# Mutating a minibinder against a Chryseobacterium rhodanese domain

The starting design is a helical minibinder of 73 residues, set against a rhodanese domain-containing protein from Chryseobacterium. Nothing here is tested at the bench: every structure and every effect on binding is a computed prediction.

Target sequence: MRNQIWGFIFVTSALLSACKTSTTATAQNNALPNIKEVVNSNDVTLVDVRVPEQYKEGTAKNAINIPLADIQSNIGSLKGKKVVVFCNKGIQADQAVQILKKNGVDVYDGTSWKNVKAIQEENAAPK

Starting binder: SLEEMLRFLRFLRKMMENLPERELMQFTQKNALFMQKEYRKMEKEEKKAKNDPKKQRIVKEILEEMKEILDFF

The binder's first helix rests on the target's hydrophobic I5, I9 and F10. Its second helix runs past target I91, L68, A69 and V51, with binder Q36 hydrogen bonding to the target backbone and binder R40 forming a salt bridge to target D70. On the third helix, K67 pairs with target E57, L70 leans on target V51, and D71 hydrogen bonds to target Q54. The terminal F73 meets the target backbone at K89 and I91.

Each trial mutates the binder and is compared with the incumbent, the best design so far.

## 1. Q36S/K41F/F73M

With Q36S/K41F/F73M, predicted binding improves. On the second helix, Q36 reaches the backbone of target V49, L68 and A69; the shorter serine sits against L68 and A69 and keeps the A69 hydrogen bond. F41 meets target R2, where lysine has no lasting contact, and the terminal M73 adds a backbone bond to target G90. The binder also repositions, so no single mutation earns the credit. This variant becomes the incumbent.

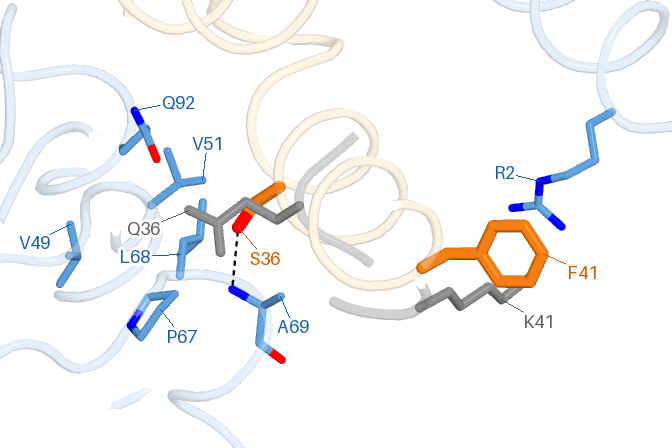
Q36S and K41F, with old side chains gray, new ones orange, and target residues including R2, L68 and A69 blue. The close-ups each come from a single predicted structure, whose polar contacts are dashed; the text counts only contacts that most of the models share.

## 2. M73Q

The M73Q variant is predicted to bind the target worse. Glutamine still lies against target Q92, but its backbone bonds to Q92 in place of G90, and binder T28 loses target I91. A nonpolar side chain may seat the terminus better. M73 stays.

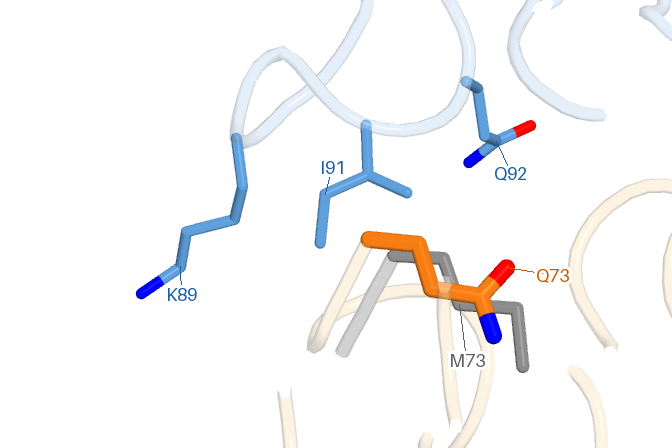
M73Q beside target K89, I91 and Q92.

## 3. S1L/L12I/F41Y

Under S1L/L12I/F41Y, modelled binding is worse. Position 1 stays clear of the target, I12 gives up leucine's faint contact with target F10, and Y41 only grazes target R2. Binder F34 and M66 also lose target I9 and W6, suggesting a looser hold on this hydrophobic stretch. None of the mutations is kept.

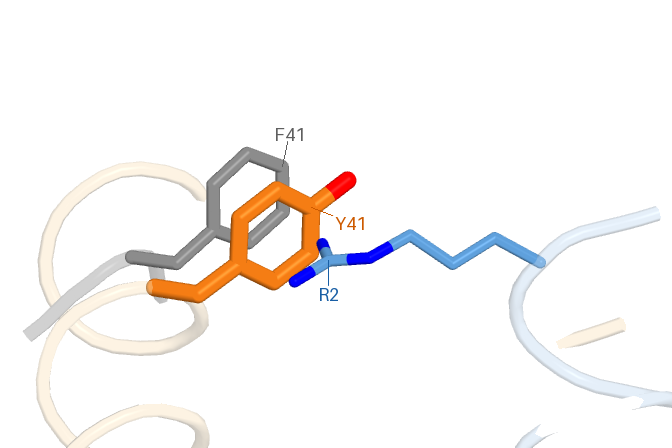
F41Y beside target R2.

## 4. S36D/E38M/L70Q

The S36D/E38M/L70Q combination severely compromises predicted affinity, leaving no reliable placement for the binder. It puts a charge where S36 meets the backbone of target A69, removes the salt bridge from E38 to target R2, and makes L70's contact with target V51 polar. Any of these could contribute, and the incumbent stands.

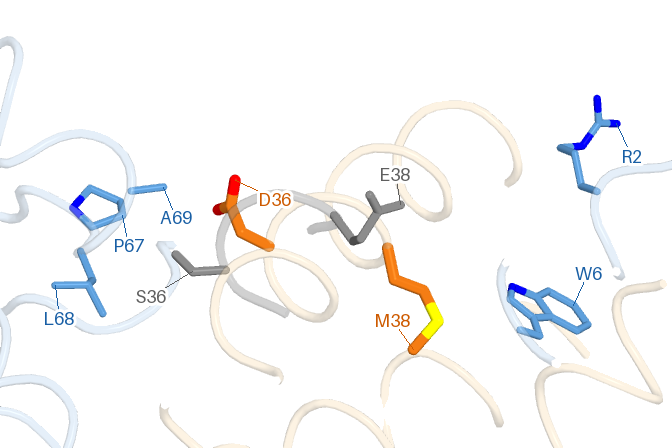
S36D and E38M with target R2, W6, L68 and A69.

## 5. L70Q

Following L70Q, the binder is expected to hold the target less tightly. Leucine on the third helix nestles against target V51, whereas glutamine merely brushes V51, Q54 and Q92. An amide is probably a poor partner for valine's methyl groups, so L70 stays. The loss is milder than in trial 4, implicating that trial's other mutations too.

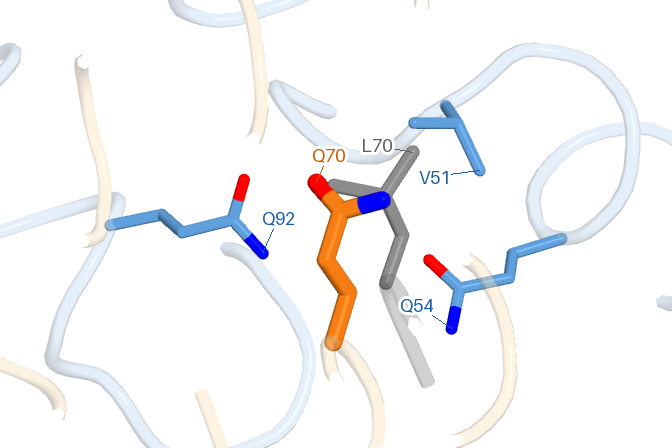
L70Q near target V51, Q54 and Q92.

## 6. Q26R/S36R/Y39E

With Q26R/S36R/Y39E, predicted binding weakens sharply, and the complex cannot be modelled with confidence. Q26 has no regular target partner, but S36 sits against target L68 and A69, and Y39 covers target V51. Arginine may crowd the first site, and glutamate may suit the hydrophobic second poorly. The variant is dropped.

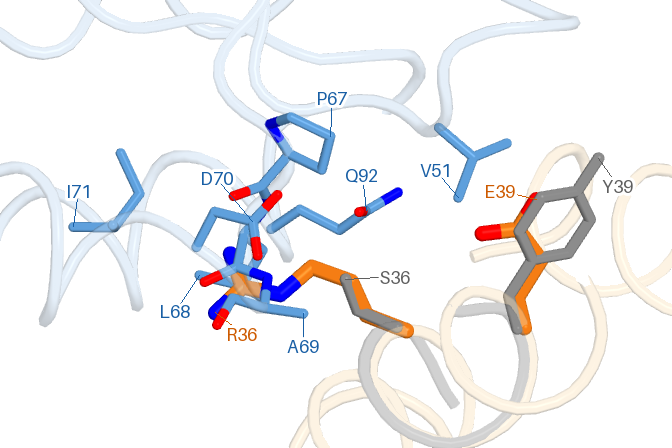
S36R and Y39E, laid onto the earlier design's pose, near target V51, L68 and A69.

## 7. L12I/N31V/A32G

The L12I/N31V/A32G variant binds worse in the prediction. Valine cannot make N31's hydrogen bond to target S13, and glycine, which tends to destabilize helices, loses alanine's light contact with target I91 and Q92. I12 again misses target F10. The binder moves, giving up contacts with target R2, W6 and I9. The causes cannot be separated, and the incumbent remains.

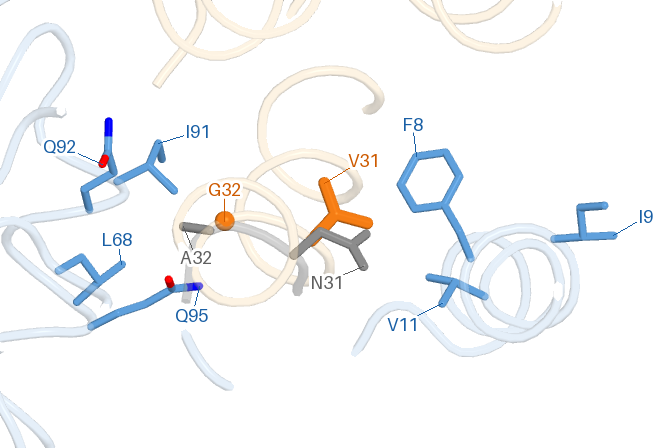
N31V and A32G with target V11, L68, I91, Q92 and Q95.

## 8. S36V

Under S36V, computed binding is far worse. Valine still touches target L68 and A69 but has no hydroxyl to bond with the A69 backbone. Binder L33, K37 and K67 lose contacts too. Glutamine and serine both supply that bond, so its loss, perhaps together with valine's awkward branching, is the likely cause. S36 stays.

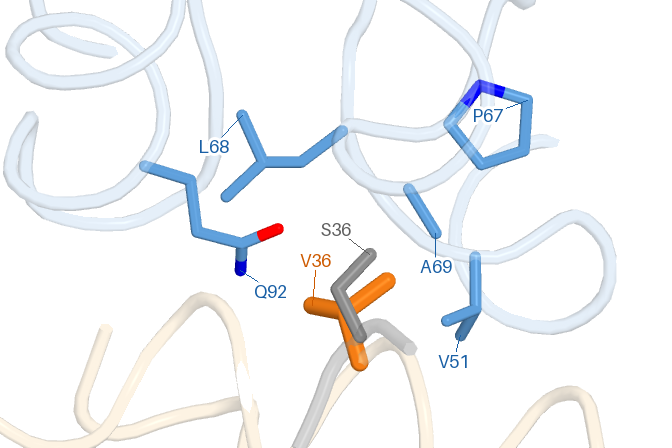
S36V beside target P67, L68 and A69.

## 9. R40L/L70R/D71Y

The R40L/L70R/D71Y combination greatly reduces predicted affinity. L40 trades the salt bridge with target D70 for contact with target P52 and P67. R70 still reaches target V51 but brings a charge to it, and Y71 loses aspartate's hydrogen bonds to target Q54 and N88. The new contacts apparently fail to compensate, and nothing is carried forward.

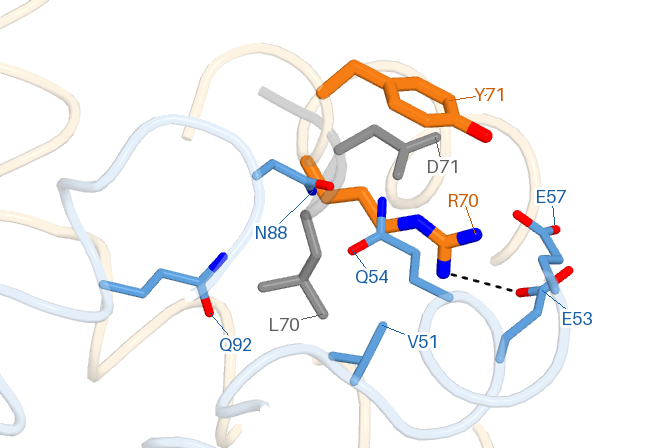
L70R and D71Y near target V51, Q54 and N88.

## 10. E38Q/M66D/L70G

Following E38Q/M66D/L70G, the binder is predicted to bind much less tightly. Q38 loses target R2 and W6, D66 also leaves W6, and G70 has no side chain to offer target V51. The binder settles differently, and its gains along the second helix seem not to offset the lost hydrophobic contact. The incumbent holds.

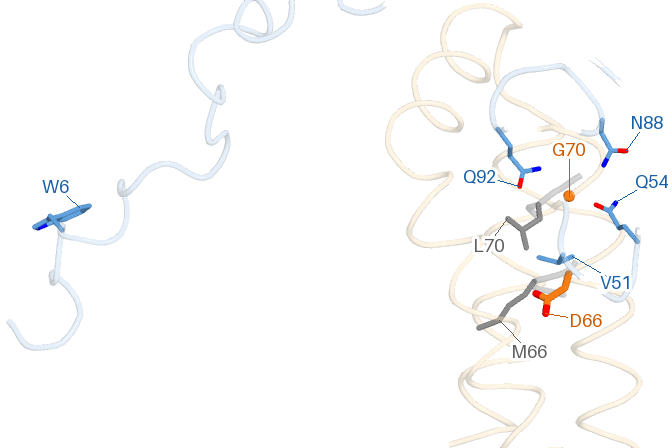
L70G and M66D with target W6, V51 and N88.

## 11. D71S

With D71S, modelled binding improves. Near the end of the third helix, serine gives up aspartate's hydrogen bonds to target Q54 and N88, while binder L70 picks up a backbone bond to N88. The contacts alone do not explain the gain, especially as binder E64 comes close to the like-charged target E53. Shedding a negative charge near the target's acidic E53 and E57 may help. This is the new incumbent.

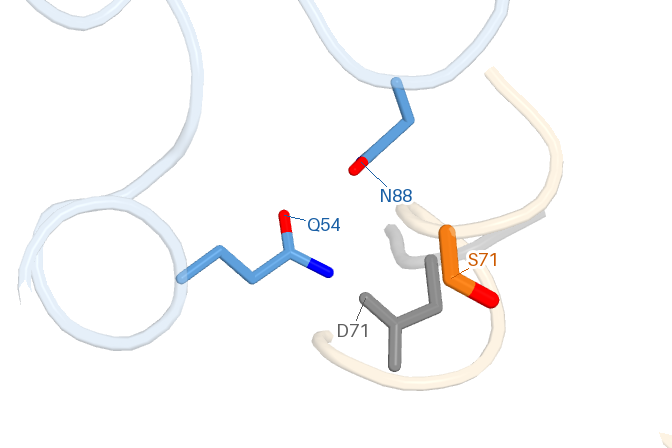
D71S beside target Q54 and N88.

## 12. F8I/L33Y/M35F

The F8I/L33Y/M35F variant is expected to bind about as well as the incumbent. I8 leaves target F10, while F35 takes up that ring in place of methionine's contact with target W6. Y33 touches target L68 and A69 but lacks L33's backbone bond to target Q95. These exchanges may cancel out, and they are not adopted.

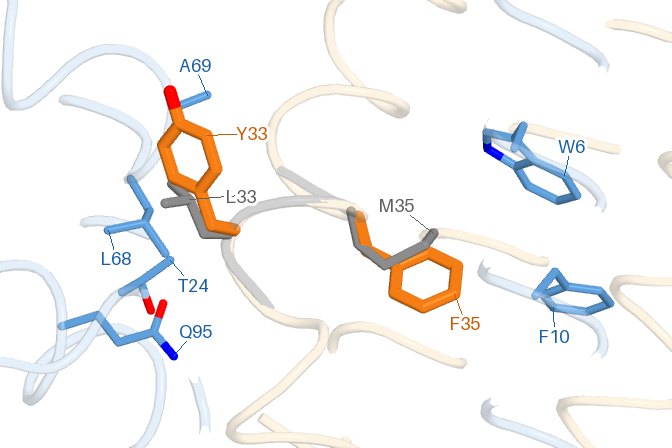
L33Y and M35F with target W6, F10, L68, A69 and Q95.

## 13. A32F

Under A32F, predicted binding is much worse, with no dependable arrangement of the complex. Alanine on the second helix lightly touches target L68, I91, Q92 and Q95. Those modest contacts probably mark a tight space that a phenyl ring would overfill. A32 stays.

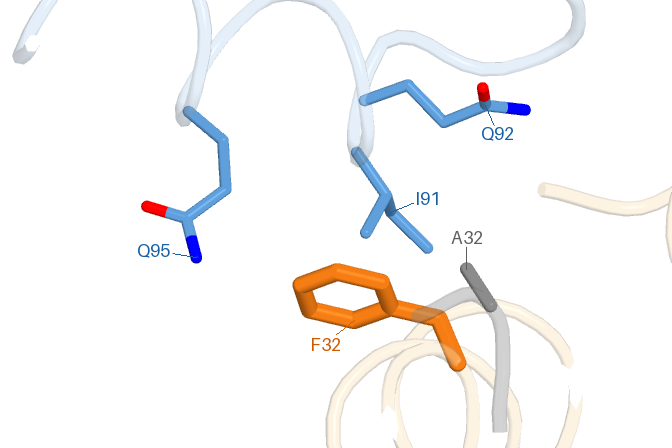
A32F near target I91, Q92 and Q95.

## 14. F8R/K30I/A32Y

The F8R/K30I/A32Y combination badly compromises computed affinity, and the binder's position is again uncertain. It replaces F8, which lies on target F10, with a charged residue and alters K30, which rests on target L16. Given trial 13, the ring at position 32 could be enough to explain the result. The variant is discarded.

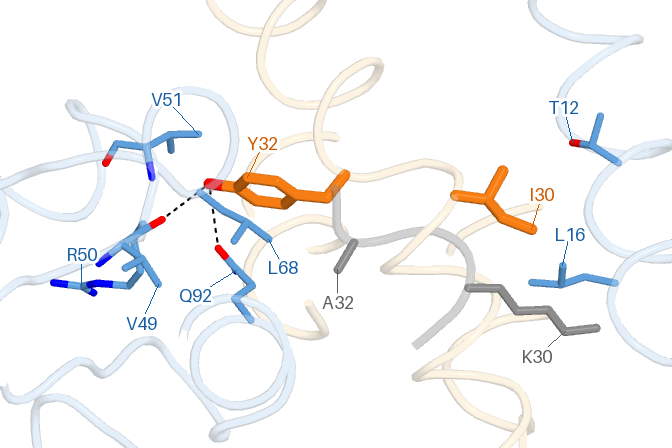
A32Y and K30I with target L16, L68 and Q92.

## 15. R22Q/E43R/M73L

Following R22Q/E43R/M73L, the binder is expected to bind less tightly. Position 22 remains away from the target. R43 forms a salt bridge with target E53, and L73 adds backbone bonds and contact with target I91. Binder K67 loses its packing against E53, but this richer interface does not readily explain the decline. The incumbent is unchanged.

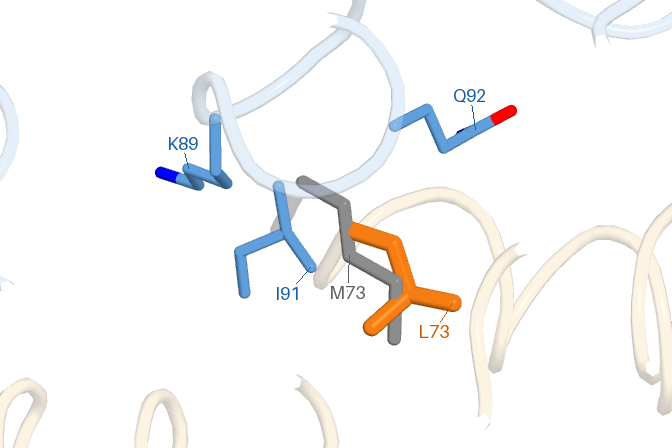
M73L beside target K89, I91 and Q92.

## 16. M25T/R40Q/I58V

With M25T/R40Q/I58V, predicted binding improves. On the second helix, T25 gains a light touch on target I91, and Q40 replaces the salt bridge to target D70 with a neutral hydrogen bond. Position 58 stays out of the interface. Binder E64 no longer sits near target E53, which may ease repulsion. No mutation is isolated here, and all pass into the new incumbent.

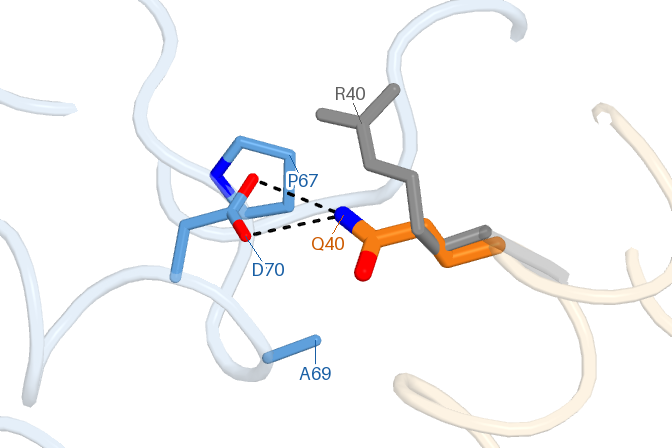
R40Q near target P67, A69 and D70.

## 17. E38L

The E38L variant binds about as well in the model. E38 no longer has its earlier contacts with target R2 and W6, and leucine finds no lasting partner either. Although the binder shifts, this second-helix position seems to contribute little now. E38 is retained.

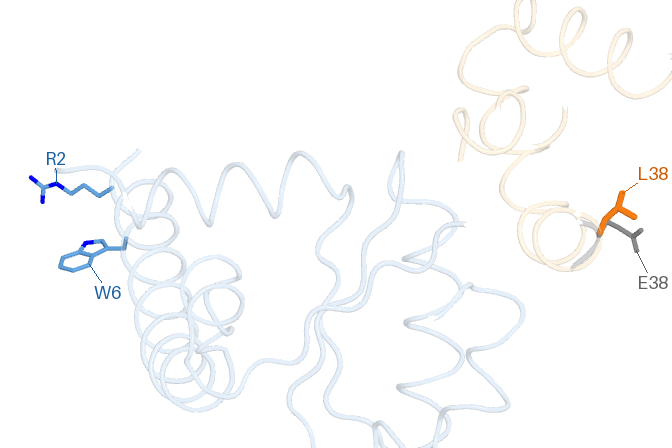
E38L with target R2 and W6.

## 18. L33N/S36L/E43M

Under L33N/S36L/E43M, predicted binding is far worse. N33 loses leucine's contact with target L68 and its backbone bond to target Q95. L36 touches L68 but cannot hydrogen bond to target A69, while M43 only skims target E53. The change at position 36 echoes S36V, though it may not act alone. The incumbent stands.

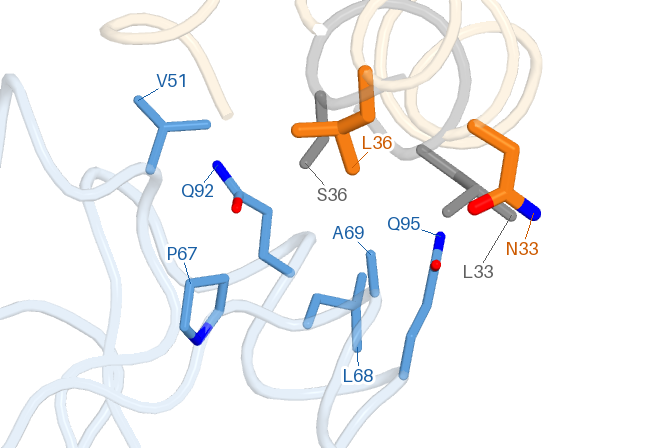
S36L and L33N near target L68, A69 and Q95.

## 19. Q26N

The Q26N mutation leaves predicted affinity about the same. On the second helix, glutamine has no persistent target contact, and the shorter asparagine just grazes target S17 as the binder shifts. A similar amide at the interface's edge plausibly changes little. Q26 stays.

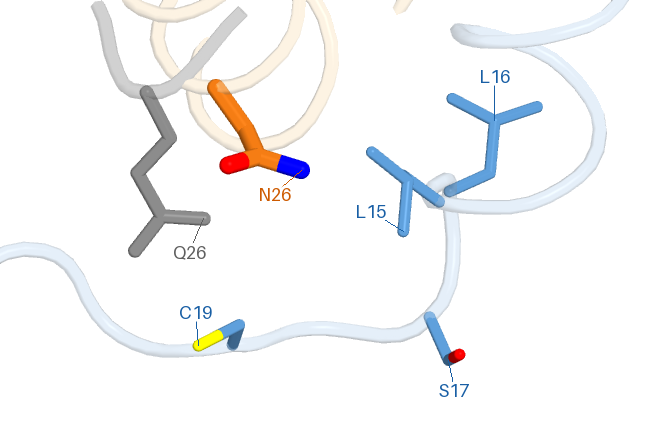
Q26N near target L16 and S17.

## The final design

The best design is the one from trial 16, carrying M25T/Q36S/R40Q/K41F/I58V/D71S/F73M. It is predicted to bind far better than the start, with a confidently modelled interface.

Final binder: SLEEMLRFLRFLRKMMENLPERELTQFTQKNALFMSKEYQFMEKEEKKAKNDPKKQRVVKEILEEMKEILSFM

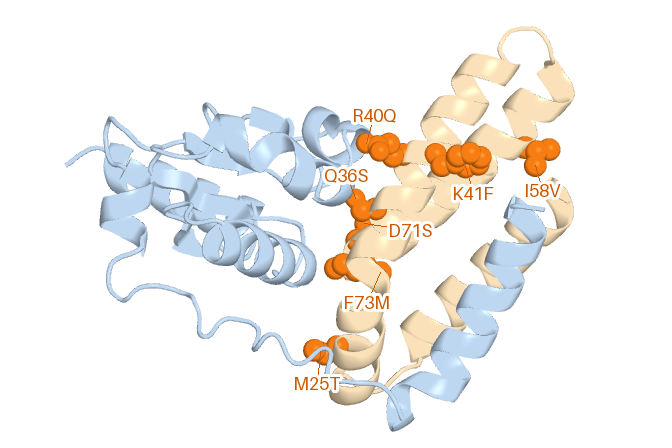
The final complex, with the target pale blue, the binder pale orange, and side chains that differ from the start as orange spheres.

## What this target wants

The predictions favor a close fit along the binder's second helix. Position 36 does best with serine, a small, neutral hydrogen-bond donor to the backbone of target A69. Position 32 suits alanine, which fits beside target L68, I91 and Q92. Nearby, binder L33 covers target L68, and Q40 reaches target D70 without needing a charge.

Hydrophobic side chains supply much of the rest: binder Y39 and L70 against target V51, and binder M5, F8 and F34 against the target's W6, I9 and F10 patch, where some exchange appears tolerable. Binder K67 pairs with target E57. Serine is favored over aspartate at position 71, and methionine over glutamine at position 73, whose backbone bonds to target K89.

The clearest things to avoid are an aromatic ring at position 32, valine at 36 and glutamine at 70. Charged residues or leucine at 36 also look unfavorable, though they appear only in combinations. Extra contacts alone are no assurance of better predicted binding.